# Editing a nanobody against D,D-heptose 1,7-bisphosphate phosphatase

The target was D,D-heptose 1,7-bisphosphate phosphatase, an enzyme of bacterial heptose biosynthesis. Its binding site combined a strand available for backbone pairing with helices and loops rich in acidic side chains.

Target sequence: MKQKAIFLDRDGTLNIDHGYVHQIDDFEFIEGVIPTLRKLKQMGYLLVLVTNQSGIARGYFTEDQFLQLTEWFDWSLAEQGIDFDGLYYCPHHPDGIGEYKEDCDCRKPKAGMFIQAINDLNIDPTKSIMVGDKLEDLLAAENAGVKTKILVKTGKPVTDEGIKKADFVLDSLVDLPKML

Starting nanobody: QVQLQESGGGLVQAGGSLRLSCAASGSSSSILLSGWYRQAPGKEREFVAGIIRGFITEYADSVKGRFTISRDNAKNTVYLQMNSLKPEDTAVYYCAVENSPSILKNRYAEKFMNYWGQGTQVTVSS

Predicted structure:
């Protein structure tokens, strides 16, 4: 049986977007997100993180530093009874450095991370939701066939284009369970 | 395409040590996740140890404290140091890798590994 999922951006959706967040001391969950994630899991959704990490490609931090933060993130949520089902990241950028200089298929608004997750986790995109703070999040989800695209106001300033593309605009991820 | 070559297998007495190597070649992408698996005669292949890049490690309960996985990122080579070997460790040992930038709940499940080596025999005599 195919699974339903909440696809989630990281910066500006789960945590405060301080810019190129790669250290535990700089990682701050947005108020109410942790109990919200628990409730979404209780409602039967897989939780799937899909994040562009162009700071790796730009050389602002290393892939090892990102992975170290990600292990802490996973452990921190597990201590709270929340088990993420997958985390997908794009370390590439066309203007990147070395091995990360690439116009890849995984960087949003392209759908590569979503398609990989759909295949890996047997997800039905027509029963799934994307929550992000930018137009590129919604476009990537649409390109992957994800039914419901939600824009949150907790990250980058919302744009008219983002509002038009979104099925719903919420003040925060915290408001999502009320709609389900 | 990634090609994997295991080496370091052989015959050893119980209590002894072996070091397995898995060298990767032919890839333009960095290898993210590497694992060692083993298959004893008449049994299903099982996870032994895994490593993400060079520092995030995971071990099967049966080998914790005896085996150590490590990686030389510059050489694209993964090692399995096997100490205090027991006859129960006798198996064909396989390395496998995944090079997609993703981390999954069951990250070492065989279905997620993109490339597999041919295997190297480890035999532990009593």
């Amino acid at each position: 049986m195919k699974q339903k999922a909440i696809f989630l951006d990281r910066d500006g959706t789960l945590n405060i977007d301080h810019g190129y967040v790669h250290q535990i001391d700089d990682f701050e969950f947005i108020e109410g997100v942790i109990p919200t994630l628990r409730k979404l899991k209780q409602m039967g959704y897989l939780l799937v993180l899909v994040t562009n990490q162009s700071g790796i490609a730009r050389g602002y931090f290393t892939e090892d530093q990102f992975l170290q933060l990600t292990e802490w993130f996973d452990w921190s949520l597990a201590e709270q009874g929340i088990d993420f089902d997958g985390l997908y990241y794009c370390p590439h950028h066309p203007d990147g450095i070395g091995e990360y200089k690439e116009d890849c298929d995984c960087r949003k608004p392209k759908a590569g991370m979503f398609i990989q997750a759909i295949n890996d986790l047997n997800i039905d995109p027509t029963k799934s939701i994307m929550v992000g703070d930018k137009l590129e999040d919604l476009l990537a989800a649409e390109n992957a066939g994800v039914k419901t695209k939600i824009l949150v106001k907790t990250g980058k300033p919302v744009t008219d284009e983002g509002i038009k593309k979104a099925d719903f605009v919420l003040d925060s991820l915290v408001d999502l369970p009320k709609m389900l | 395409q990634v090609q994997l070559q295991e080496s370091g297998g052989g015959l050893v007495q119980a209590g002894g040590s072996l070091r397995l190597s898995c060298a990767a070649s032919g890839s333009s992408s960095s290898i993210l996740l590497s694992g060692w698996y083993r298959q004893a005669p008449g049994k299903e292949r099982e996870f032994v140890a895994g490593i993400i890049r060079g520092f995030i490690t995971e071990y099967a309960d049966s080998v914790k404290g005896r085996f150590t996985i490590s990686r030389d990122n510059a050489k694209n080579t993964v090692y399995l140091q096997m100490n205090s070997l027991k006859p129960e460790d006798t198996a064909v040992y396989y390395c496998a890798v995944e090079n997609s930038p993703s981390i999954l709940k069951n990250r070492y499940a065989e279905k997620f590994m993109n490339y597999w080596g041919q295997g190297t025999q480890v035999t532990v005599s009593s």

All structures and binding changes here were predicted by computation, not observed in experiments. Residues are numbered sequentially along each chain, without an antibody numbering scheme.

At the start, the binder's CDR3 paired its backbone with target D85, L87 and Y89, CDR2 lay against the target helix bearing E63, D64 and L67, and CDR1 reached target L67 and E99. Each design was made from the best so far, the incumbent, and compared with it.

## Design 1: R53I, S100Q and L104N

Per the model, R53I, S100Q and L104N together probably impaired recognition of the target severely. Binder R53 had formed salt bridges with target E63 and D64, binder S100 had grazed target Q116, and binder L104 had rested against target Y88 and D120. The variant could not be placed reliably, so no single edit could be blamed.

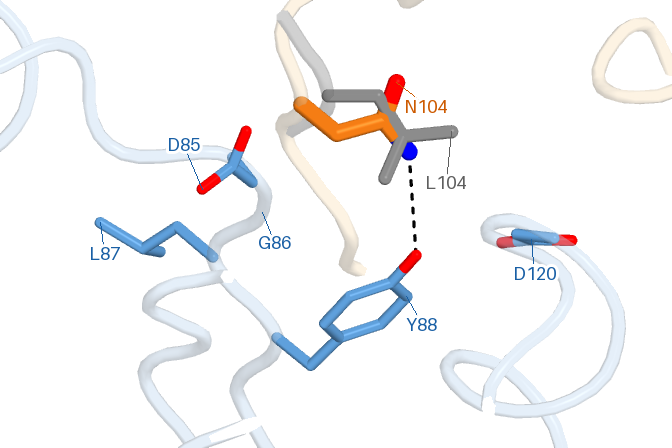
L104N is shown with the old side chain in gray, the new one in orange, and target residues including Y88 and D120 in blue. Each close-up shows one of several predicted models, with close polar atoms joined by dashes; a bond that most other predictions lack is treated as absent in the text.

## Design 2: F55V

The F55V variant was predicted to be a far weaker binder than the incumbent. In CDR2, F55 had lain against target D64 and Q68. This version of the binder may have depended on the large ring, but there was no trustworthy structure of the variant to check.

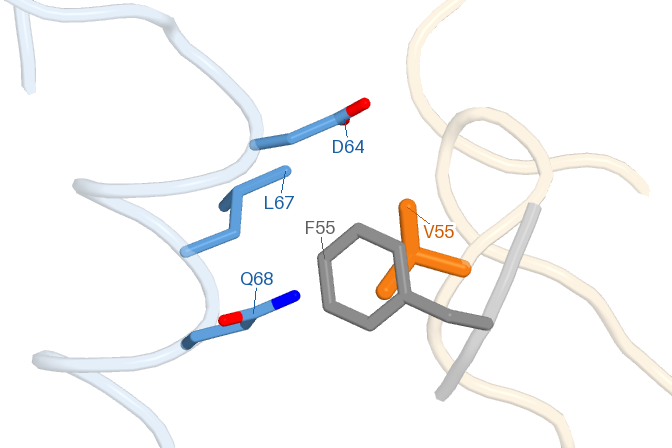
F55V is shown beside target D64, L67 and Q68.

## Design 3: S29F, G54S and P101H

With S29F, G54S and P101H introduced, predicted affinity rose, and this design became the incumbent. In CDR3, H101 kept proline's backbone hydrogen bond to target Y89 and its packing against target Y89 and P91. Binder S54 now brushed target D64, while binder position 29 still had no stable partner. These contacts did not explain the gain or single out an edit.

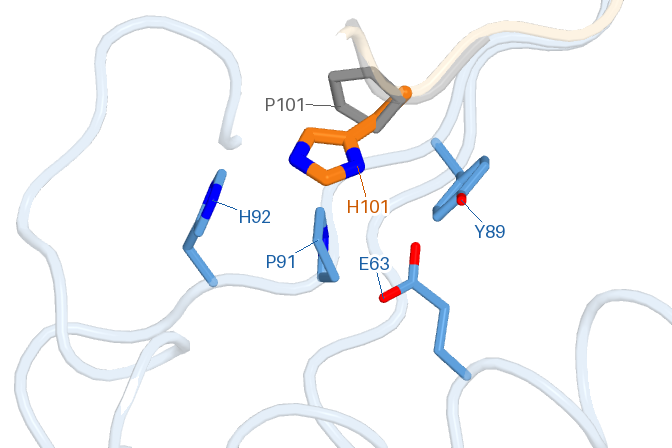
P101H is shown with target E63, Y89, P91 and H92.

## Design 4: R53K and S54R

The paired edits R53K and S54R sharply reduced computed affinity. Binder R53 had bridged to target E63 and D64, with its neighbour S54 just reaching the latter. No dependable binding geometry emerged, but adding positive charge beside this acidic helix was evidently no guarantee of a better fit.

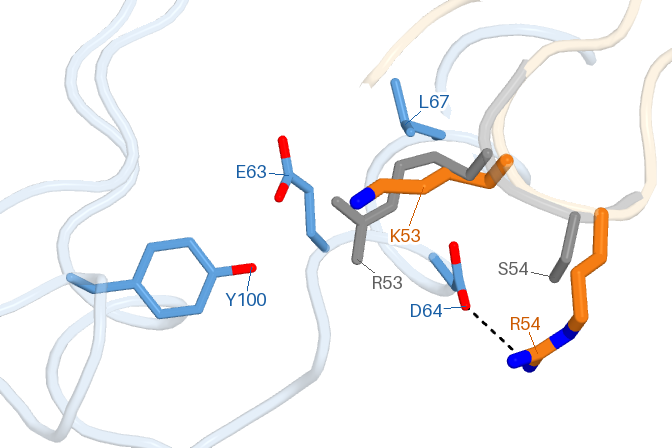
R53K and S54R are shown near target E63, D64 and L67.

## Design 5: S102L

With S102L applied, modelled binding was reduced. In CDR3, S102 had packed against target Y88 and hydrogen-bonded to target Q116. Leucine exchanged both contacts for a backbone bond to target L87, and binder L104 shifted its packing from target D120 to G86. The larger side chain may have displaced the loop.

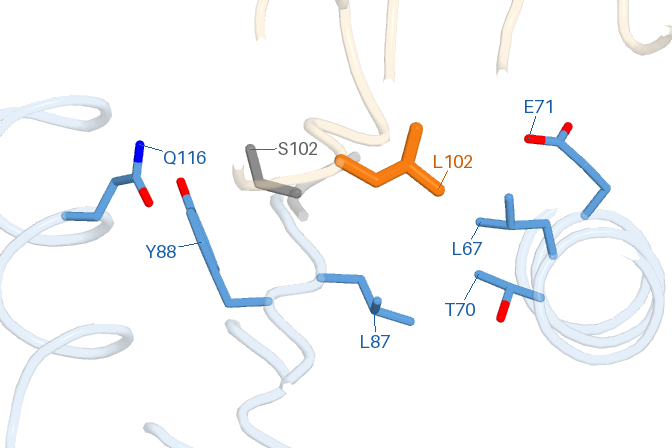
S102L is shown with target L87, Y88 and Q116.

## Design 6: S102Y

Per the model, S102Y probably impaired recognition of the target. Tyrosine gave up serine's contacts, settled against target L67, L87 and Y89, and hydrogen-bonded to target E71. Even these new contacts did not compensate, suggesting that the position suited a small residue. Serine stayed.

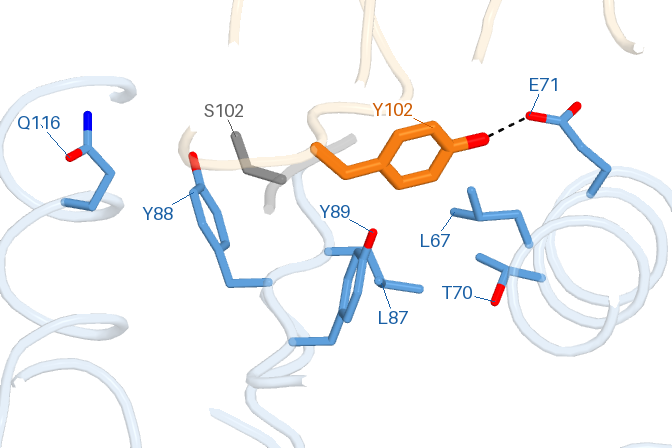
S102Y is shown among target L67, E71, L87, Y88 and Y89.

## Design 7: L104P

The L104P variant was a stronger predicted binder and became the incumbent. Leucine, in CDR3, had packed against target Y88 and D120, whereas proline only skimmed them and their neighbours. Binder K105 regained packing against target D85 that had lapsed in design 3, and binder S102 lost its bond to target Q116. Proline restricts the backbone, so it may have held the loop in a favorable shape.

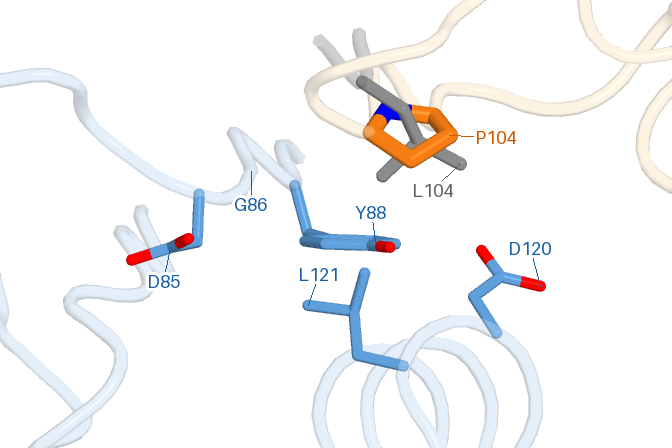
L104P is shown near target D85, Y88, D120 and L121.

## Design 8: F55V

With F55V introduced into the new incumbent, computed affinity rose, and the edit was kept. Of the ring's partners, target D64 and Q68, valine retained D64, while binder I52 gained packing against target L67. The smaller residue perhaps let CDR2 settle differently on the helix. The same edit had been very costly in design 2, so its effect depended on the edits adopted since.

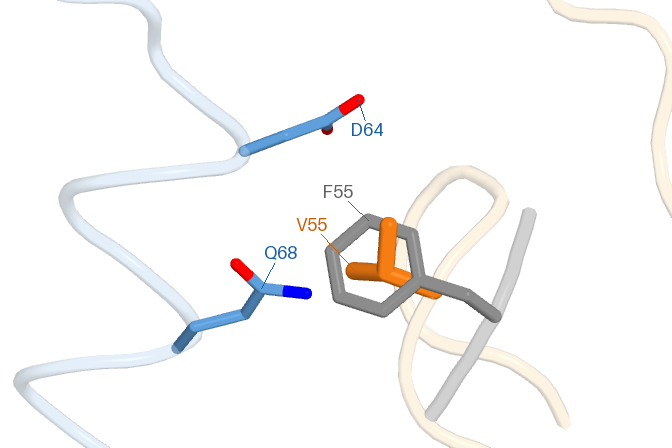
F55V is shown beside target D64 and Q68.

## Design 9: E98R

The E98R edit enhanced predicted affinity and was carried forward. In CDR3, glutamate had made no lasting target contact, but arginine formed a salt bridge with target D120. Binder H101 also gained a hydrogen bond to target E63. Reversing the charge plausibly suited this acidic surface.

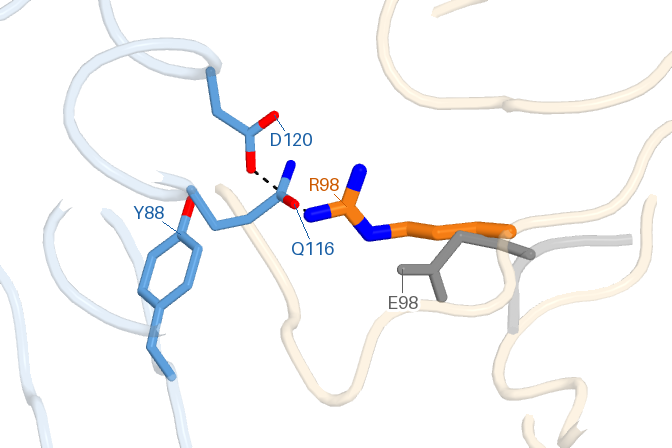
E98R is shown with target Y88, Q116 and D120.

## Design 10: K105P

With K105P applied, modelled binding was greatly reduced. Although near the like-charged target K41, binder K105 had made salt bridges with target D83 and D85 and a backbone hydrogen bond with the latter. Proline merely rested against target D85 and L121. It has neither a charge nor a backbone NH, which likely explained the loss.

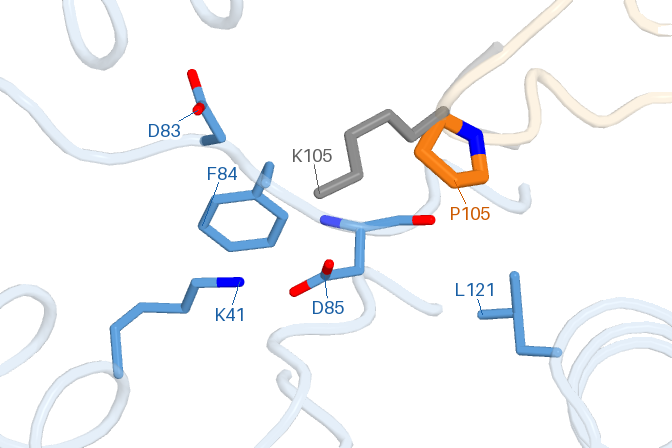
K105P is shown near target K41, D83, D85 and L121.

## Design 11: I103L

Per the model, I103L probably left recognition of the target intact, and the incumbent stood. Both residues made the same backbone hydrogen bond from CDR3 to target L87. A main-chain contact could presumably tolerate either of these similar side chains.

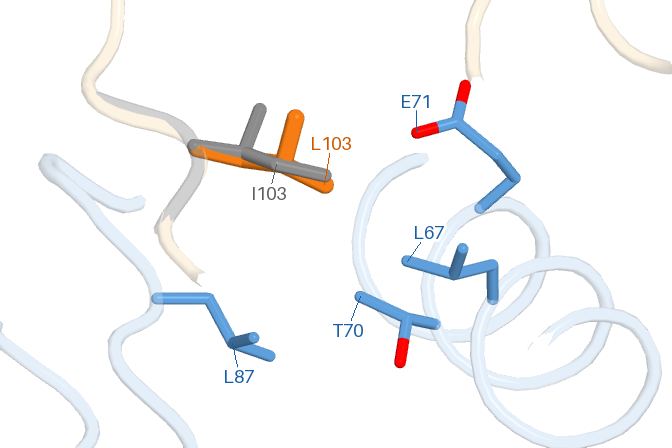
I103L is shown with target L67, T70, E71 and L87.

## Design 12: S28T and L32V

The variant carrying S28T and L32V was predicted to bind more strongly, and both CDR1 edits were kept. Binder position 28 had no stable contact before or after. Binder L32 had packed against target L67, which valine only grazed. Meanwhile, binder F29 came to rest on target E99 and Y100, and binder I56 lost its packing against target L67. CDR1 may have repositioned, though neither edit could be credited alone.

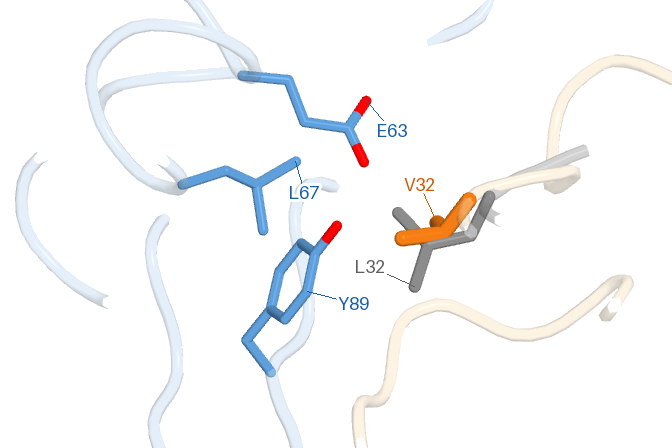
L32V is shown beside target E63, L67 and Y89.

## Design 13: P104S

With P104S introduced, computed affinity fell. Serine replaced proline's glancing contacts with a hydrogen bond to target Y88, but it also allows more backbone freedom. As in design 7, loop shape seemed to matter more here than direct contact.

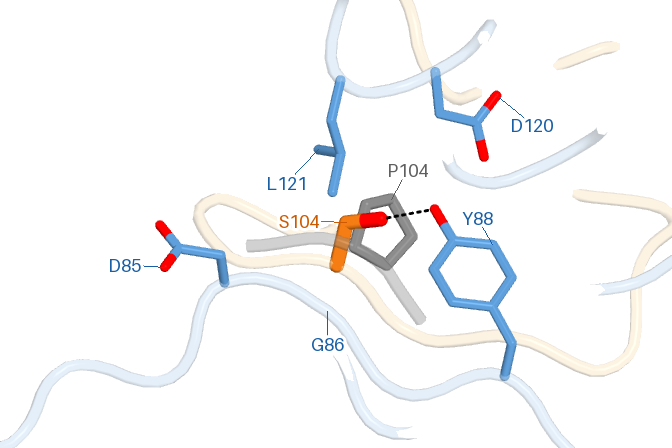
P104S is shown near target G86, Y88 and D120.

## Design 14: F29S and H101P

The reversions F29S and H101P were together about neutral for predicted affinity and were not adopted. Binder S29 kept contact with target E99 but lost target Y100. Binder P101 lost the hydrogen bond to target E63 but preserved the backbone bond to target Y89 and the packing on target Y89 and P91. Those shared contacts may have mattered most.

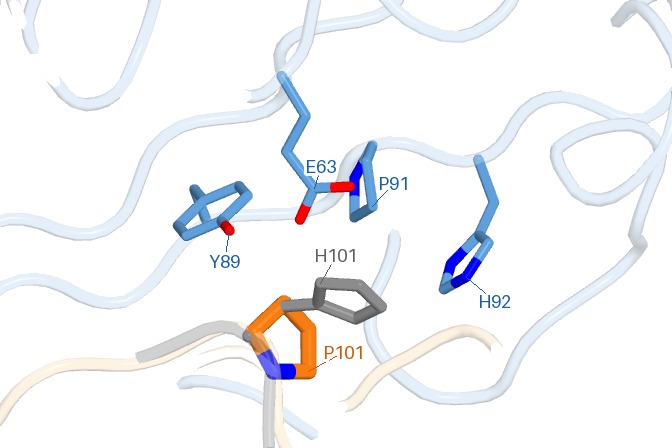
H101P is shown with target E63, Y89 and P91.

## Design 15: R53N

With R53N applied, modelled binding was roughly maintained, and the incumbent stayed. In CDR2, asparagine replaced the salt bridges to target E63 and D64 with a hydrogen bond to D64, while still lying against target L67. A positive charge here therefore appeared dispensable.

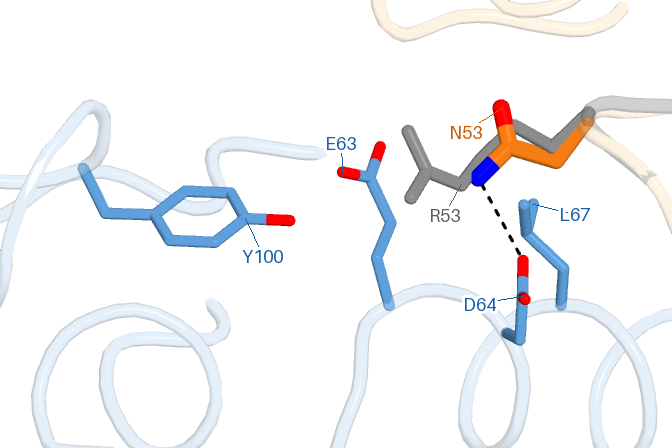
R53N is shown beside target E63, D64 and L67.

## Design 16: R53H and R98H

Per the model, R53H with R98H probably impaired recognition of the target. Binder H53 lost arginine's salt bridges but kept its packing and hydrogen-bonded to target D64. Binder H98 lost the bridge to target D120 and found no replacement. Since R53N had been tolerated, position 98 was the likelier cause, though R98H was not tested alone.

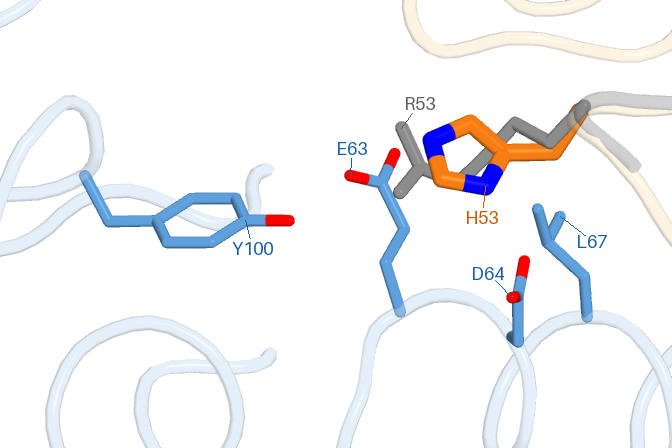
R53H is shown with target E63, D64 and L67.

## Design 17: F29S and K105R

The variant with F29S and K105R was much like the incumbent in predicted binding and did not replace it. Binder R105 kept the salt bridge and backbone bond to target D85, trading the bridge to target D83 for a hydrogen bond to that residue's backbone. Binder S29 only brushed target E99, where the ring had covered target E99 and Y100. Arginine seemed an adequate stand-in for lysine.

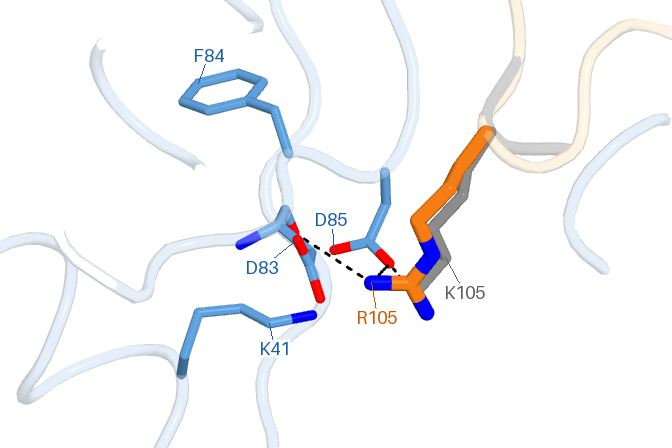
K105R is shown near target K41, D83 and D85.

## What this target wants from a binder

Design 12 was the overall best, with far better predicted binding than the start. It carried S28T, S29F, L32V, G54S, F55V, E98R, P101H and L104P.

Final sequence: QVQLQESGGGLVQAGGSLRLSCAASGSTFSIVLSGWYRQAPGKEREFVAGIIRSVITEYADSVKGRFTISRDNAKNTVYLQMNSLKPEDTAVYYCAVRNSHSIPKNRYAEKFMNYWGQGTQVTVSS

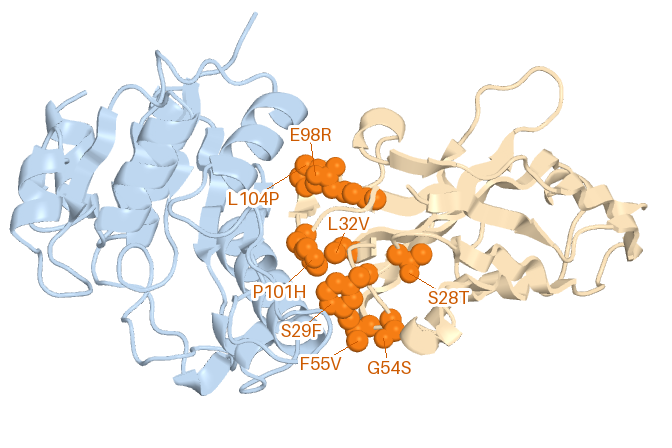
The final complex is shown with the target in pale blue, the binder in pale orange, and side chains that differ from the start as orange spheres.

The predictions favored a CDR3 whose positions 101, 103 and 105 paired with the backbone of target Y89, L87 and D85. Histidine or proline served at 101, and isoleucine or leucine at 103. Around that pairing, they favored arginine at 98 facing target D120, a small serine at 102, proline at 104, and lysine or arginine at 105. Binder R107 and F112 contacted target E71 and D120, respectively, but were never varied.

In CDR2, binder I52, V55 and I56 supplied aliphatic packing against the target helix, although valine was favored only after other edits. Binder position 53 accepted arginine or asparagine, each reaching target D64 and L67. In CDR1, T28 and V32 were favored as a pair, while the ring at 29 seemed optional.

The predictions argued against bulk at binder position 102, serine at 104, proline at 105, and the combination of lysine at 53 with arginine at 54.